# A nanobody against a Saccharolobus sugar phosphate isomerase/epimerase family protein

## Target and site

The target was a sugar phosphate isomerase/epimerase family protein from Saccharolobus; the sequence used may be one domain of it.

Target sequence: METHDSLAKKDNLIKLINRLGENVGFVYDPVNIIFAGNSHEEVYPLISKRILQVHVKDFINRDNKREFVEPGKGIVPLEKIIGDLKNDNYGYYISVEW

The binder was a nanobody (VHH), numbered sequentially along the chain shown.

Starting design: QVQLQESGGGLVQAGGSLRLSCAASRSISNALALNWYRQPPGMQRELVATIRRNGDLTYADSVKGRFTISRDRARNTVYLQMNSLKPEDTGVYYCNALIFVEEFGLQIFYWGQGTQVTVSS

Structure prediction before any mutation:
Amino acid sequence: METHDSLAKKDNLIKLINRLGENVGFVYDPVNIIFAGNSHEEVYPLISKRILQVHVKDFINRDNKREFVEPGKGIVPLEKIIGDLKNDNYGYYISVEW
Amino acid sequence: QVQLQESGGGLVQAGGSLRLSCAASRSISNALALNWYRQPPGMQRELVATIRRNGDLTYADSVKGRFTISRDRARNTVYLQMNSLKPEDTGVYYCNALIFVEEFGLQIFYWGQGTQVTVSS
């Protein structure tokens, strides 16, 4: 269920994307998305055709702190993200950071 | 929203110099990276020079010692000083800025329109 604040933030994201024009690209870093309080599902569909780099990181929440971990061992939905990239025939750079 | 506009290209004889400028429509002082790319005729766009936010500079091997990337923070402008130009430096030169949008966690590459550099032998 979306809250009032979530709907406002999504609306602001759509406004940003619409104002960027065509001569931009994106670095998609799902950790940055999550740290900003957004989700892969909210952001990826809006930018997917213009992603030029993907950064693969993962983390867990431990003692109220975020701790980076080996990709696949954290809470980032990497299977879904990689699946979406594959389904969209993504062919640019992917960087794995640990 | 950032718009980038390159200028300073033109026709120059081998051994000559050009200074490219890239004006930003608003502050780019917080950019993660500021770049110059070039696209030689019939080839893919290639990275030429980078200023990272921490001040680190990097150059493609083919231009080291001849090209200098710099910036003027007050004018929101990035420069590429190109000395000892060779015919193989011919191409369209593009300015590029990588900007982090913290509110959404997005990193955005902004491209300029490009400026033609032609080096005759």
């Amino acid at each position: 269920m979306e809250t009032h604040d979530s709907l406002a933030k999504k609306d602001n994201l759509i406004k940003l994307i619409n104002r960027l024009g065509e001569n931009v690209g994106f670095v998609y870093d799902p950790v940055n998305i999550i740290f900003a309080g957004n989700s892969h599902e909210e952001v990826y569909p809006l930018i997917s055709k213009r992603i030029l780099q993907v950064h693969v990181k993962d983390f867990i929440n431990r003692d109220n702190k975020r701790e980076f971990v080996e990709p696949g061992k954290g809470i980032v939905p990497l299977e879904k993200i990689i699946g979406d990239l594959k389904n969209d025939n993504y062919g640019y750079y992917i960087s794995v950071e640990w | 929203q950032v718009q980038l506009q390159e200028s300073g290209g033109g026709l120059v004889q081998a051994g000559g110099s050009l200074r490219l400028s890239c004006a930003a429509s608003r502050s780019i002082s917080n950019a993660l990276a500021l770049n110059w790319y070039r696209q030689p005729p019939g080839m893919q766009r290639e990275l030429v020079a980078t200023i990272r936010r921490n001040g680190d500079l990097t150059y493609a091997d083919s231009v080291k010692g001849r090209f200098t990337i710099s910036r003027d923070r007050a004018r929101n402008t990035v420069y590429l000083q190109m000395n000892s130009l060779k015919p193989e430096d011919t191409g369209v030169y593009y300015c590029n800025a990588l900007i982090f949008v913290e509110e959404f966690g997005l990193q955005i590459f902004y491209w300029g329109q490009g400026t033609q550099v032609t080096v005759s032998s």

The site combined an oily helix face (target Asn12, Leu13, Leu16 and Leu20) with the edge of a strand (target Val24 to Val27). Target Asn32 and Ile33 lay alongside. The binder reached it mainly through CDR3. Phe104 covered the helix, Leu106 and Ile108 packed on nonpolar side chains, and Gln107 and Phe109 paired backbone to backbone with target Val27 and Gly25.

Structures and outcomes alike were computed, not measured: each variant was judged on its predicted complex with the target. Mutations were tested in pairs, so an outcome belongs to the pair unless another variant separates the two. The starting design served as the first template.

## 1. p.Gly105Leu + p.Gln107Asn

Both positions lie in CDR3. Gly105 only grazed target Asp29, Asn32, Ile33 and Ala36, while Gln107 paired with the Val27 backbone and packed on that residue. With leucine and asparagine in place, the modelled interaction got much weaker, and the template was kept. Asn107 preserved the Val27 pairing, but Leu105 still made only marginal contact, now with Asn32 and Ala36. A nonpolar side chain probably gained little beside polar Asn32.

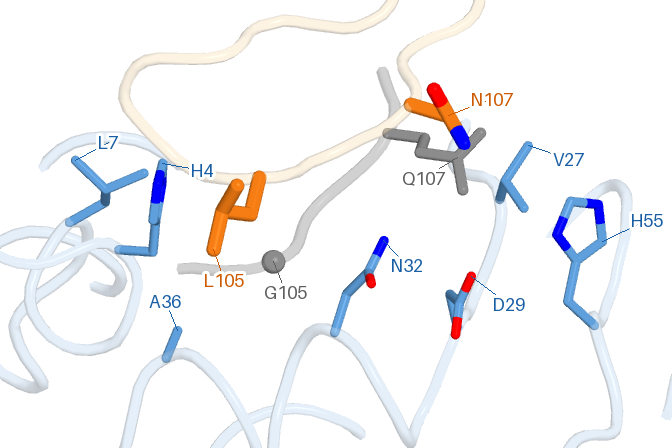
Close-up of p.Gln107Asn and p.Gly105Leu near target Val27, Asp29, Asn32 and Ala36, with old side chains gray, new ones orange and target residues blue. The close-ups each come from a single predicted structure, whose polar contacts are dashed; the text goes by what most predictions agree on, which may be fewer bonds.

## 2. p.Ala33Lys + p.Leu57Thr

Ala33 in CDR1 and Leu57 in CDR2 had no steady contact with the target. Predicted affinity was essentially unchanged by the two mutations, and the template stayed. Neither Lys33 nor Thr57 reached the target, which fits the flat result.

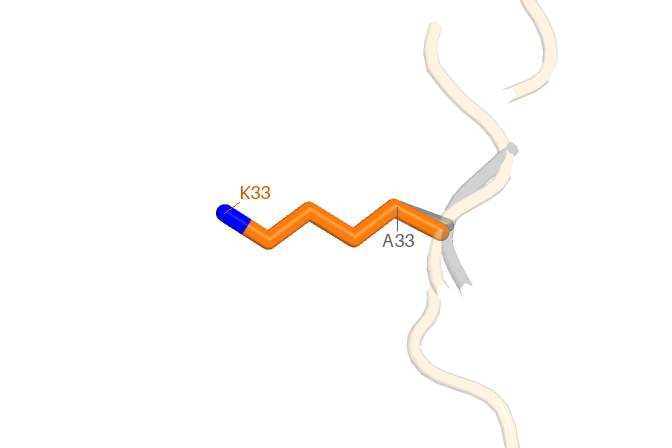
Close-up of p.Ala33Lys, with no target residue close enough to be drawn.

## 3. p.Gly105Glu + p.Phe109Ile

Gly105 again offered its faint contacts around target Asn32. Phe109, further along CDR3, paired with the Gly25 backbone and packed on Gly25, Val27 and Gln53. With glutamate and isoleucine, the modelled interface deteriorated sharply; the template was retained. The complex was not predicted with confidence, so no new contacts can be read. One possible factor is the negative charge brought close to target Asp29.

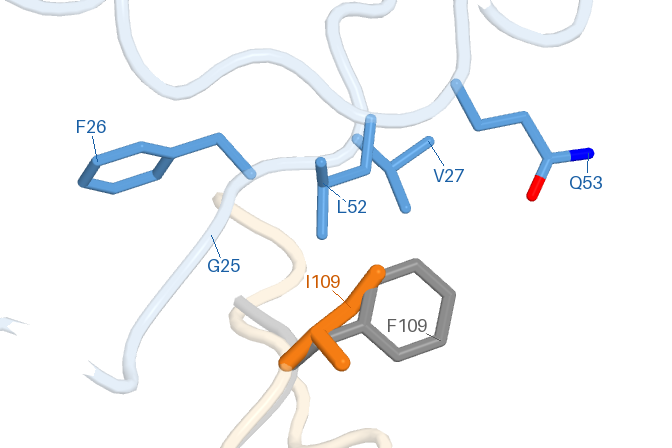
Close-up of p.Phe109Ile with target Gly25, Phe26, Val27, Leu52 and Gln53.

## 4. p.Leu106Arg + p.Phe109Leu

Leu106 packed on target Phe26 and Ile33, and Phe109 held its strand pairing with Gly25. This variant replaced them with arginine and leucine. Predicted affinity decreased greatly, leaving the template in place. The model again gave no dependable placement for the new side chains. A charged arginine was probably a poor substitute for leucine against nonpolar Phe26 and Ile33.

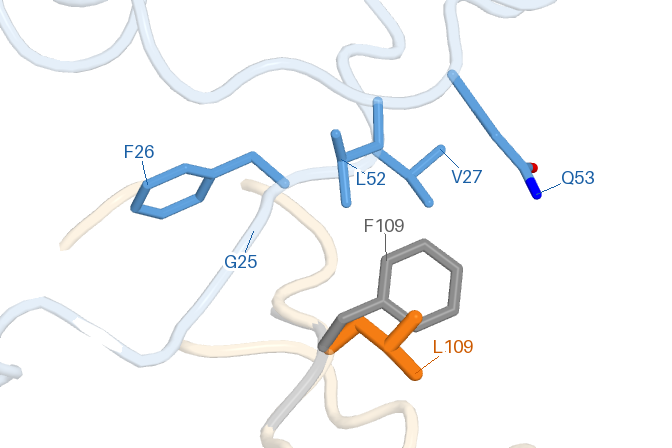
Close-up of p.Phe109Leu, with the variant laid onto the earlier design's pose, near target Gly25, Phe26, Val27, Leu52 and Gln53.

## 5. p.Ala33Glu + p.Phe104Leu

Ala33 had no steady contact. Phe104 in CDR3 packed on target Lys9, Asn12, Leu13 and Leu16, and its backbone hydrogen-bonded to Asn38. With glutamate and leucine, the modelled interaction got stronger, and this variant became the template. Glu33 still touched nothing steadily, and Leu104 packed on Leu16 and Ile17. The Glu103 backbone now bonded to Asn38, while Leu106 added Val43 and Ile47. The smaller Leu104 may have let the loop resettle, although the contacts do not settle the cause.

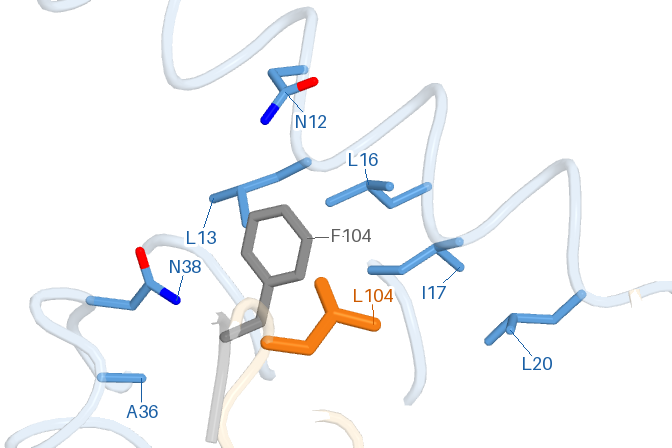
Close-up of p.Phe104Leu with target Asn12, Leu13, Leu16, Ile17 and Asn38.

## 6. p.Glu103His + p.Phe109Leu

In the new template, the Glu103 backbone bonded to target Asn38, and Phe109 paired with Gly25 while packing on Gly25, Val27 and Gln53. Histidine and leucine were introduced, and the modelled interface deteriorated, so the template did not change. His103 lost its bond and merely skimmed Leu16, Ala36 and Asn38. Leu109 kept the pairing but exchanged Gln53 for Leu52. Leucine's smaller, non-aromatic side chain may have filled this spot less well.

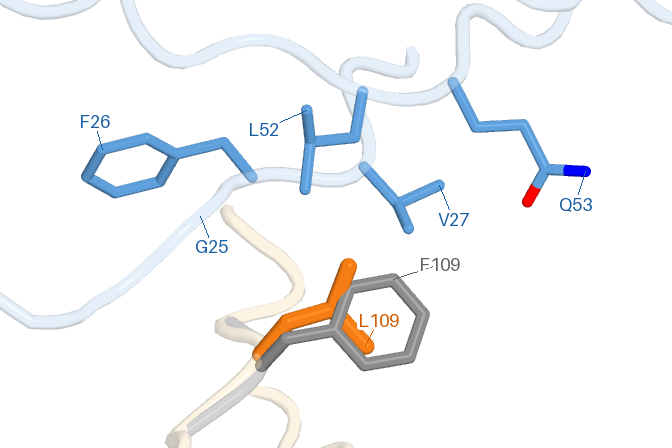
Close-up of p.Phe109Leu with target Gly25, Phe26, Val27, Leu52 and Gln53.

## 7. p.Glu102Ile + p.Ile108Phe

Glu102 brushed target Ala36, whereas Ile108 packed on Leu20, Val24 and Phe26. Isoleucine and phenylalanine took their places. Predicted affinity fell sharply, and the template was kept. Both new residues touched the same target residues as before, but Phe109 no longer packed on Gly25, and Trp111 lost a backbone pairing with Asn23. The bulkier Phe108 may have disturbed its neighbors.

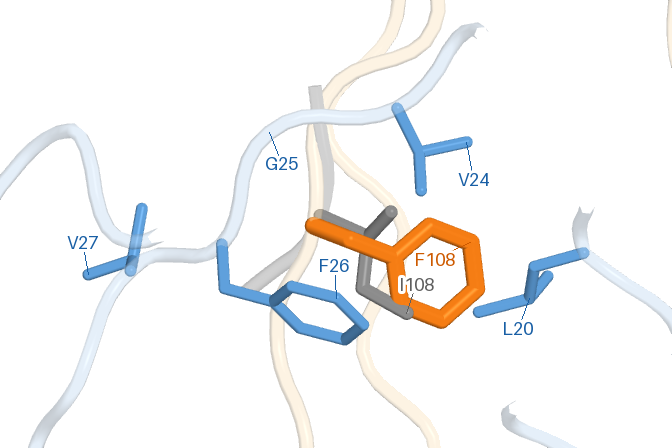
Close-up of p.Ile108Phe with target Leu20, Val24, Gly25, Phe26 and Val27.

## 8. p.Leu106Phe + p.Ile108Val

Leu106 packed on target Phe26, Ile33, Val43 and Ile47, and Ile108 on Leu20, Val24 and Phe26. This variant enlarged the first side chain and trimmed the second. The modelled interaction became far weaker; the template stood. Phe106 and Val108 kept every one of those packing contacts, though the Glu103 backbone bond to Asn38 disappeared. The contacts do not explain so large a drop.

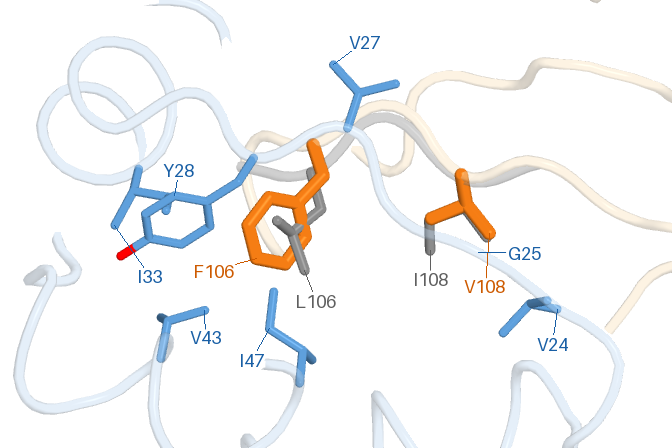
Close-up of p.Leu106Phe and p.Ile108Val with target Val24, Ile33, Val43 and Ile47.

## 9. p.Glu103Asp + p.Leu106Gln

Glu103 supplied the backbone bond to target Asn38, and Leu106 filled the pocket of Phe26, Ile33, Val43 and Ile47. With aspartate and glutamine, the modelled interface deteriorated, and the template was retained. Asp103 packed on Leu16 instead. The Gln106 side chain hydrogen-bonded to the Asp29 backbone but packed only on Asp29 and Ile33. A polar side chain was likely a poor match for this mostly nonpolar pocket.

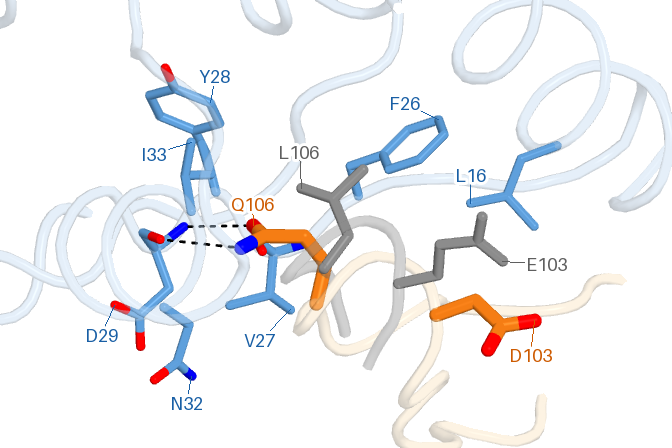
Close-up of p.Leu106Gln and p.Glu103Asp with target Leu16, Phe26, Asp29 and Ile33.

## 10. p.Leu104Gly + p.Tyr110Asn

Leu104 packed on target Leu16 and Ile17, and Tyr110, at the end of CDR3, on Leu20 and Val24. Once glycine and asparagine replaced them, predicted affinity dropped steeply, and the template remained. Gly104 scarcely met Ile33, Ala36 and Asn38, while Asn110 had no steady contact. Two nonpolar contact patches were lost together, which probably accounts for much of the decline.

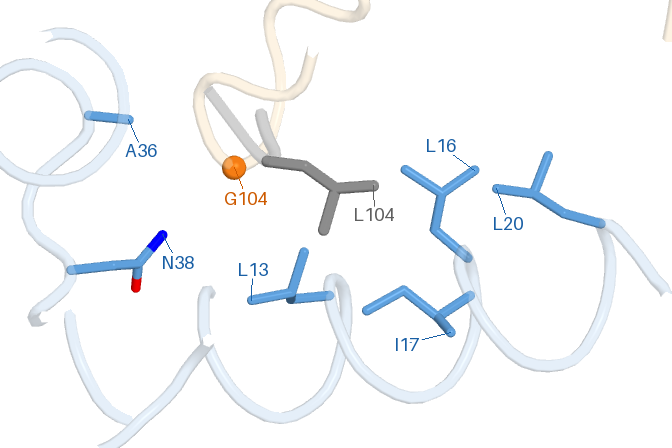
Close-up of p.Leu104Gly with target Leu13, Leu16, Ile17, Ala36 and Asn38.

## 11. p.Gln107Tyr + p.Ile108Ala

Gln107 paired with and packed on target Val27; Ile108 packed on Leu20, Val24 and Phe26. Tyrosine and alanine were substituted. The modelled interaction got weaker, and the template was left as it was. Tyr107 retained its Val27 contacts, but Ala108 reached only Phe26. Alanine was probably too small to cover Leu20 and Val24.

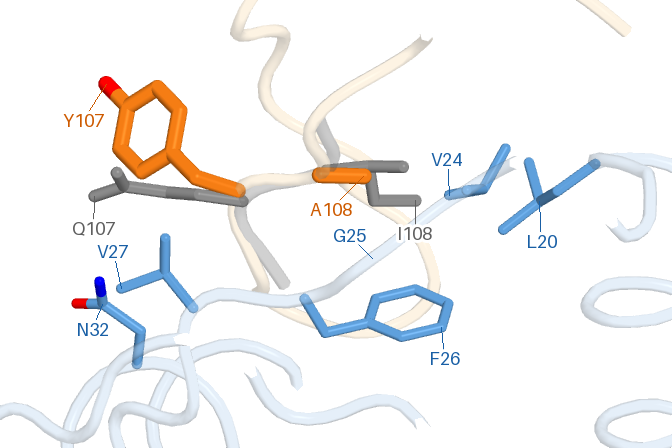
Close-up of p.Gln107Tyr and p.Ile108Ala with target Leu20, Val24, Phe26 and Val27.

## 12. p.Ser29Asp + p.Gly105Lys

Ser29 in CDR1 had no steady target contact, and Gly105 just grazed Asp29, Asn32, Ile33 and Ala36. With aspartate and lysine, the modelled interface improved, and the variant became the template. Asp29 of the binder remained out of contact. Lys105 packed on target Asn32, Phe35 and Ala36, and its backbone bonded to Asn32. The long, positively charged side chain may suit a surface that also includes acidic target Asp29.

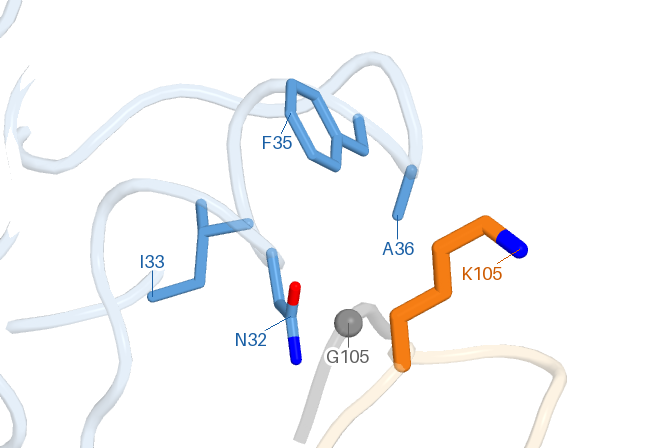
Close-up of p.Gly105Lys with target Asn32, Ile33, Phe35 and Ala36.

## 13. p.Leu106Val + p.Tyr110His

In this template, Leu106 packed on target Asp29 and Ile33, and Tyr110 on Val24. Valine and histidine were tried there. Predicted affinity decreased, so the template was unchanged. Val106 held only Ile33, His110 still met Val24, and Phe109 lost its packing on Gly25 and Leu52. The shorter valine probably covered less of the surface.

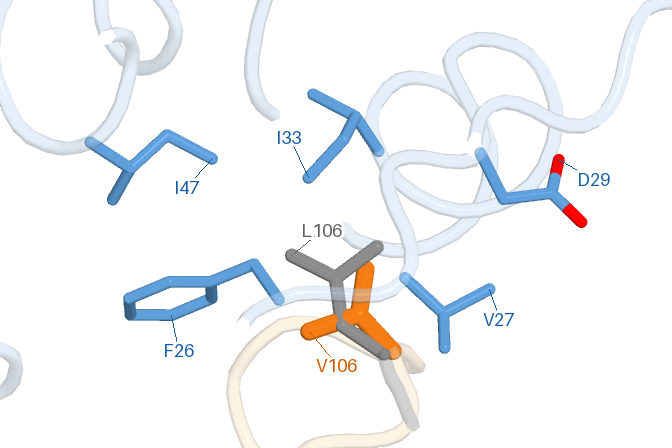
Close-up of p.Leu106Val with target Phe26, Val27, Asp29, Ile33 and Ile47.

## 14. p.Leu32Lys + p.Leu104Pro

Leu32 in CDR1 had no steady contact, while Leu104 packed on target Leu16. Lysine and proline replaced them. The modelled interaction got stronger, and the template was updated to this variant. Lys32 stayed clear of the target, but Pro104 packed on Asn12, Leu13 and Leu16. Nearby, Glu33 gained a hydrogen bond to Gln53, and the Arg45 backbone gained one to Tyr92. Proline's compact, nonpolar ring may suit the helix face.

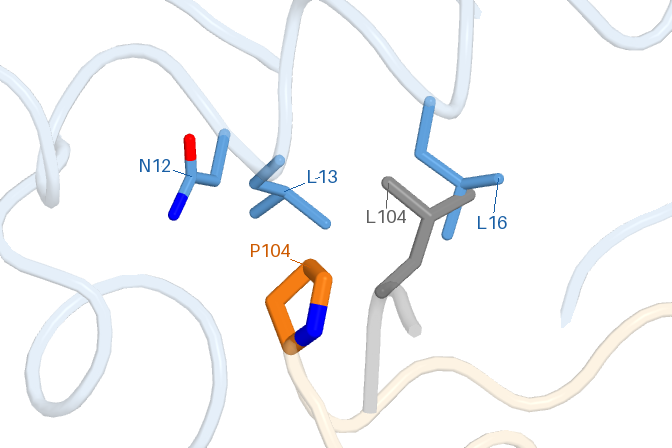
Close-up of p.Leu104Pro, with the old binder laid onto the new pose, near target Asn12, Leu13 and Leu16.

## 15. p.Lys105Gly + p.Gln107Glu

Lys105 packed on target Asn32, and Gln107 kept its pairing and packing with Val27. After the change to glycine and glutamate, the modelled interface deteriorated sharply, and the template was retained. Gly105 made only faint contacts, although Glu107 preserved those with Val27. The bonds from Glu33 to Gln53 and from Arg45 to Tyr92 vanished. Losing a positive charge while gaining a negative one may have hurt near target Asp29.

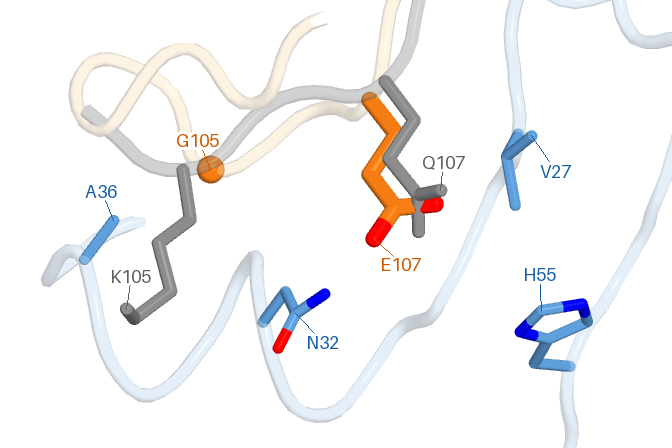
Close-up of p.Gln107Glu and p.Lys105Gly with target Val27, Asn32, Ala36 and His55.

## 16. p.Glu33Ala + p.Pro104Phe

Glu33 hydrogen-bonded to target Gln53, and Pro104 packed on Asn12, Leu13 and Leu16. With alanine and phenylalanine, predicted affinity fell severely, and the template was kept. Phe104 touched the same three helix residues, but Ala33 had no steady contact, and the Arg45 backbone bond to Tyr92 was lost. Alanine cannot replace glutamate's polar interaction with Gln53, a likely part of the loss.

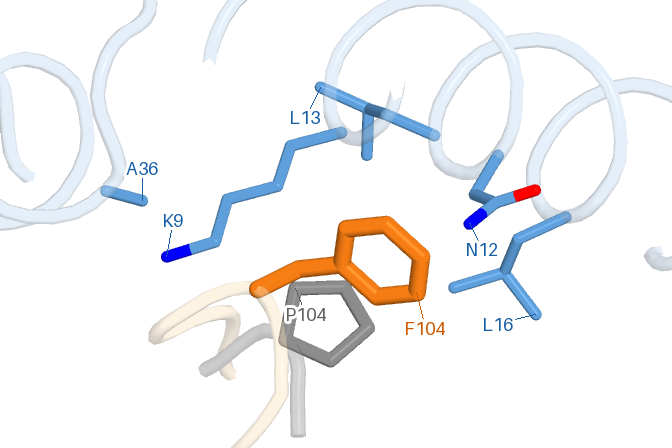
Close-up of p.Pro104Phe with target Lys9, Asn12, Leu13, Leu16 and Ala36.

## Resulting design

The best design was the template from variant 14, carrying p.Ser29Asp, p.Leu32Lys, p.Ala33Glu, p.Phe104Pro and p.Gly105Lys relative to the start. Its modelled interaction was far stronger than the starting design's, and its interface was predicted with confidence.

Final design: QVQLQESGGGLVQAGGSLRLSCAASRSIDNAKELNWYRQPPGMQRELVATIRRNGDLTYADSVKGRFTISRDRARNTVYLQMNSLKPEDTGVYYCNALIFVEEPKLQIFYWGQGTQVTVSS

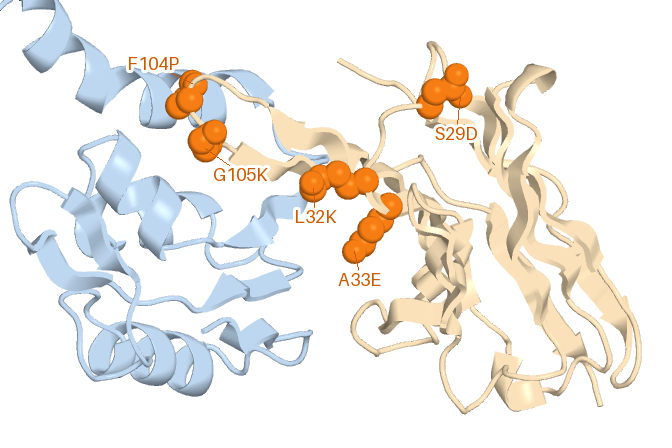
The whole final complex, with the target pale blue, the binder pale orange and the side chains that differ from the start shown as orange spheres.

## What this target wants from a binder

The predictions favored a CDR3 that pairs with the target strand and covers the neighboring helix with nonpolar side chains. Gln107 and Phe109 supplied the pairing with Val27 and Gly25. Pairing alone was not enough: it survived in several weaker variants.

Leucine at 106, isoleucine at 108, phenylalanine at 109 and tyrosine at 110 were the best choices among those tried. Polar, charged, smaller or bulkier replacements all appeared in weaker pairs, so these positions are best left alone, even though no single substitution was isolated. Gln107 also outlasted asparagine, tyrosine and glutamate, with the same doubt.

Position 104 favored a compact nonpolar residue, with proline in the best design; glycine lost the helix contact. At 105, lysine was favored, while leucine, glutamate and a return to glycine all came with large predicted losses. Glutamate at 33 looked useful once it reached Gln53, whereas lysine there made no difference in the original setting.

The contributions of Asp29 and Lys32 in the binder remain unresolved, since neither touched the target and each arrived with a CDR3 mutation. The changes tried at 102 and 103 gave no reason to replace either glutamate.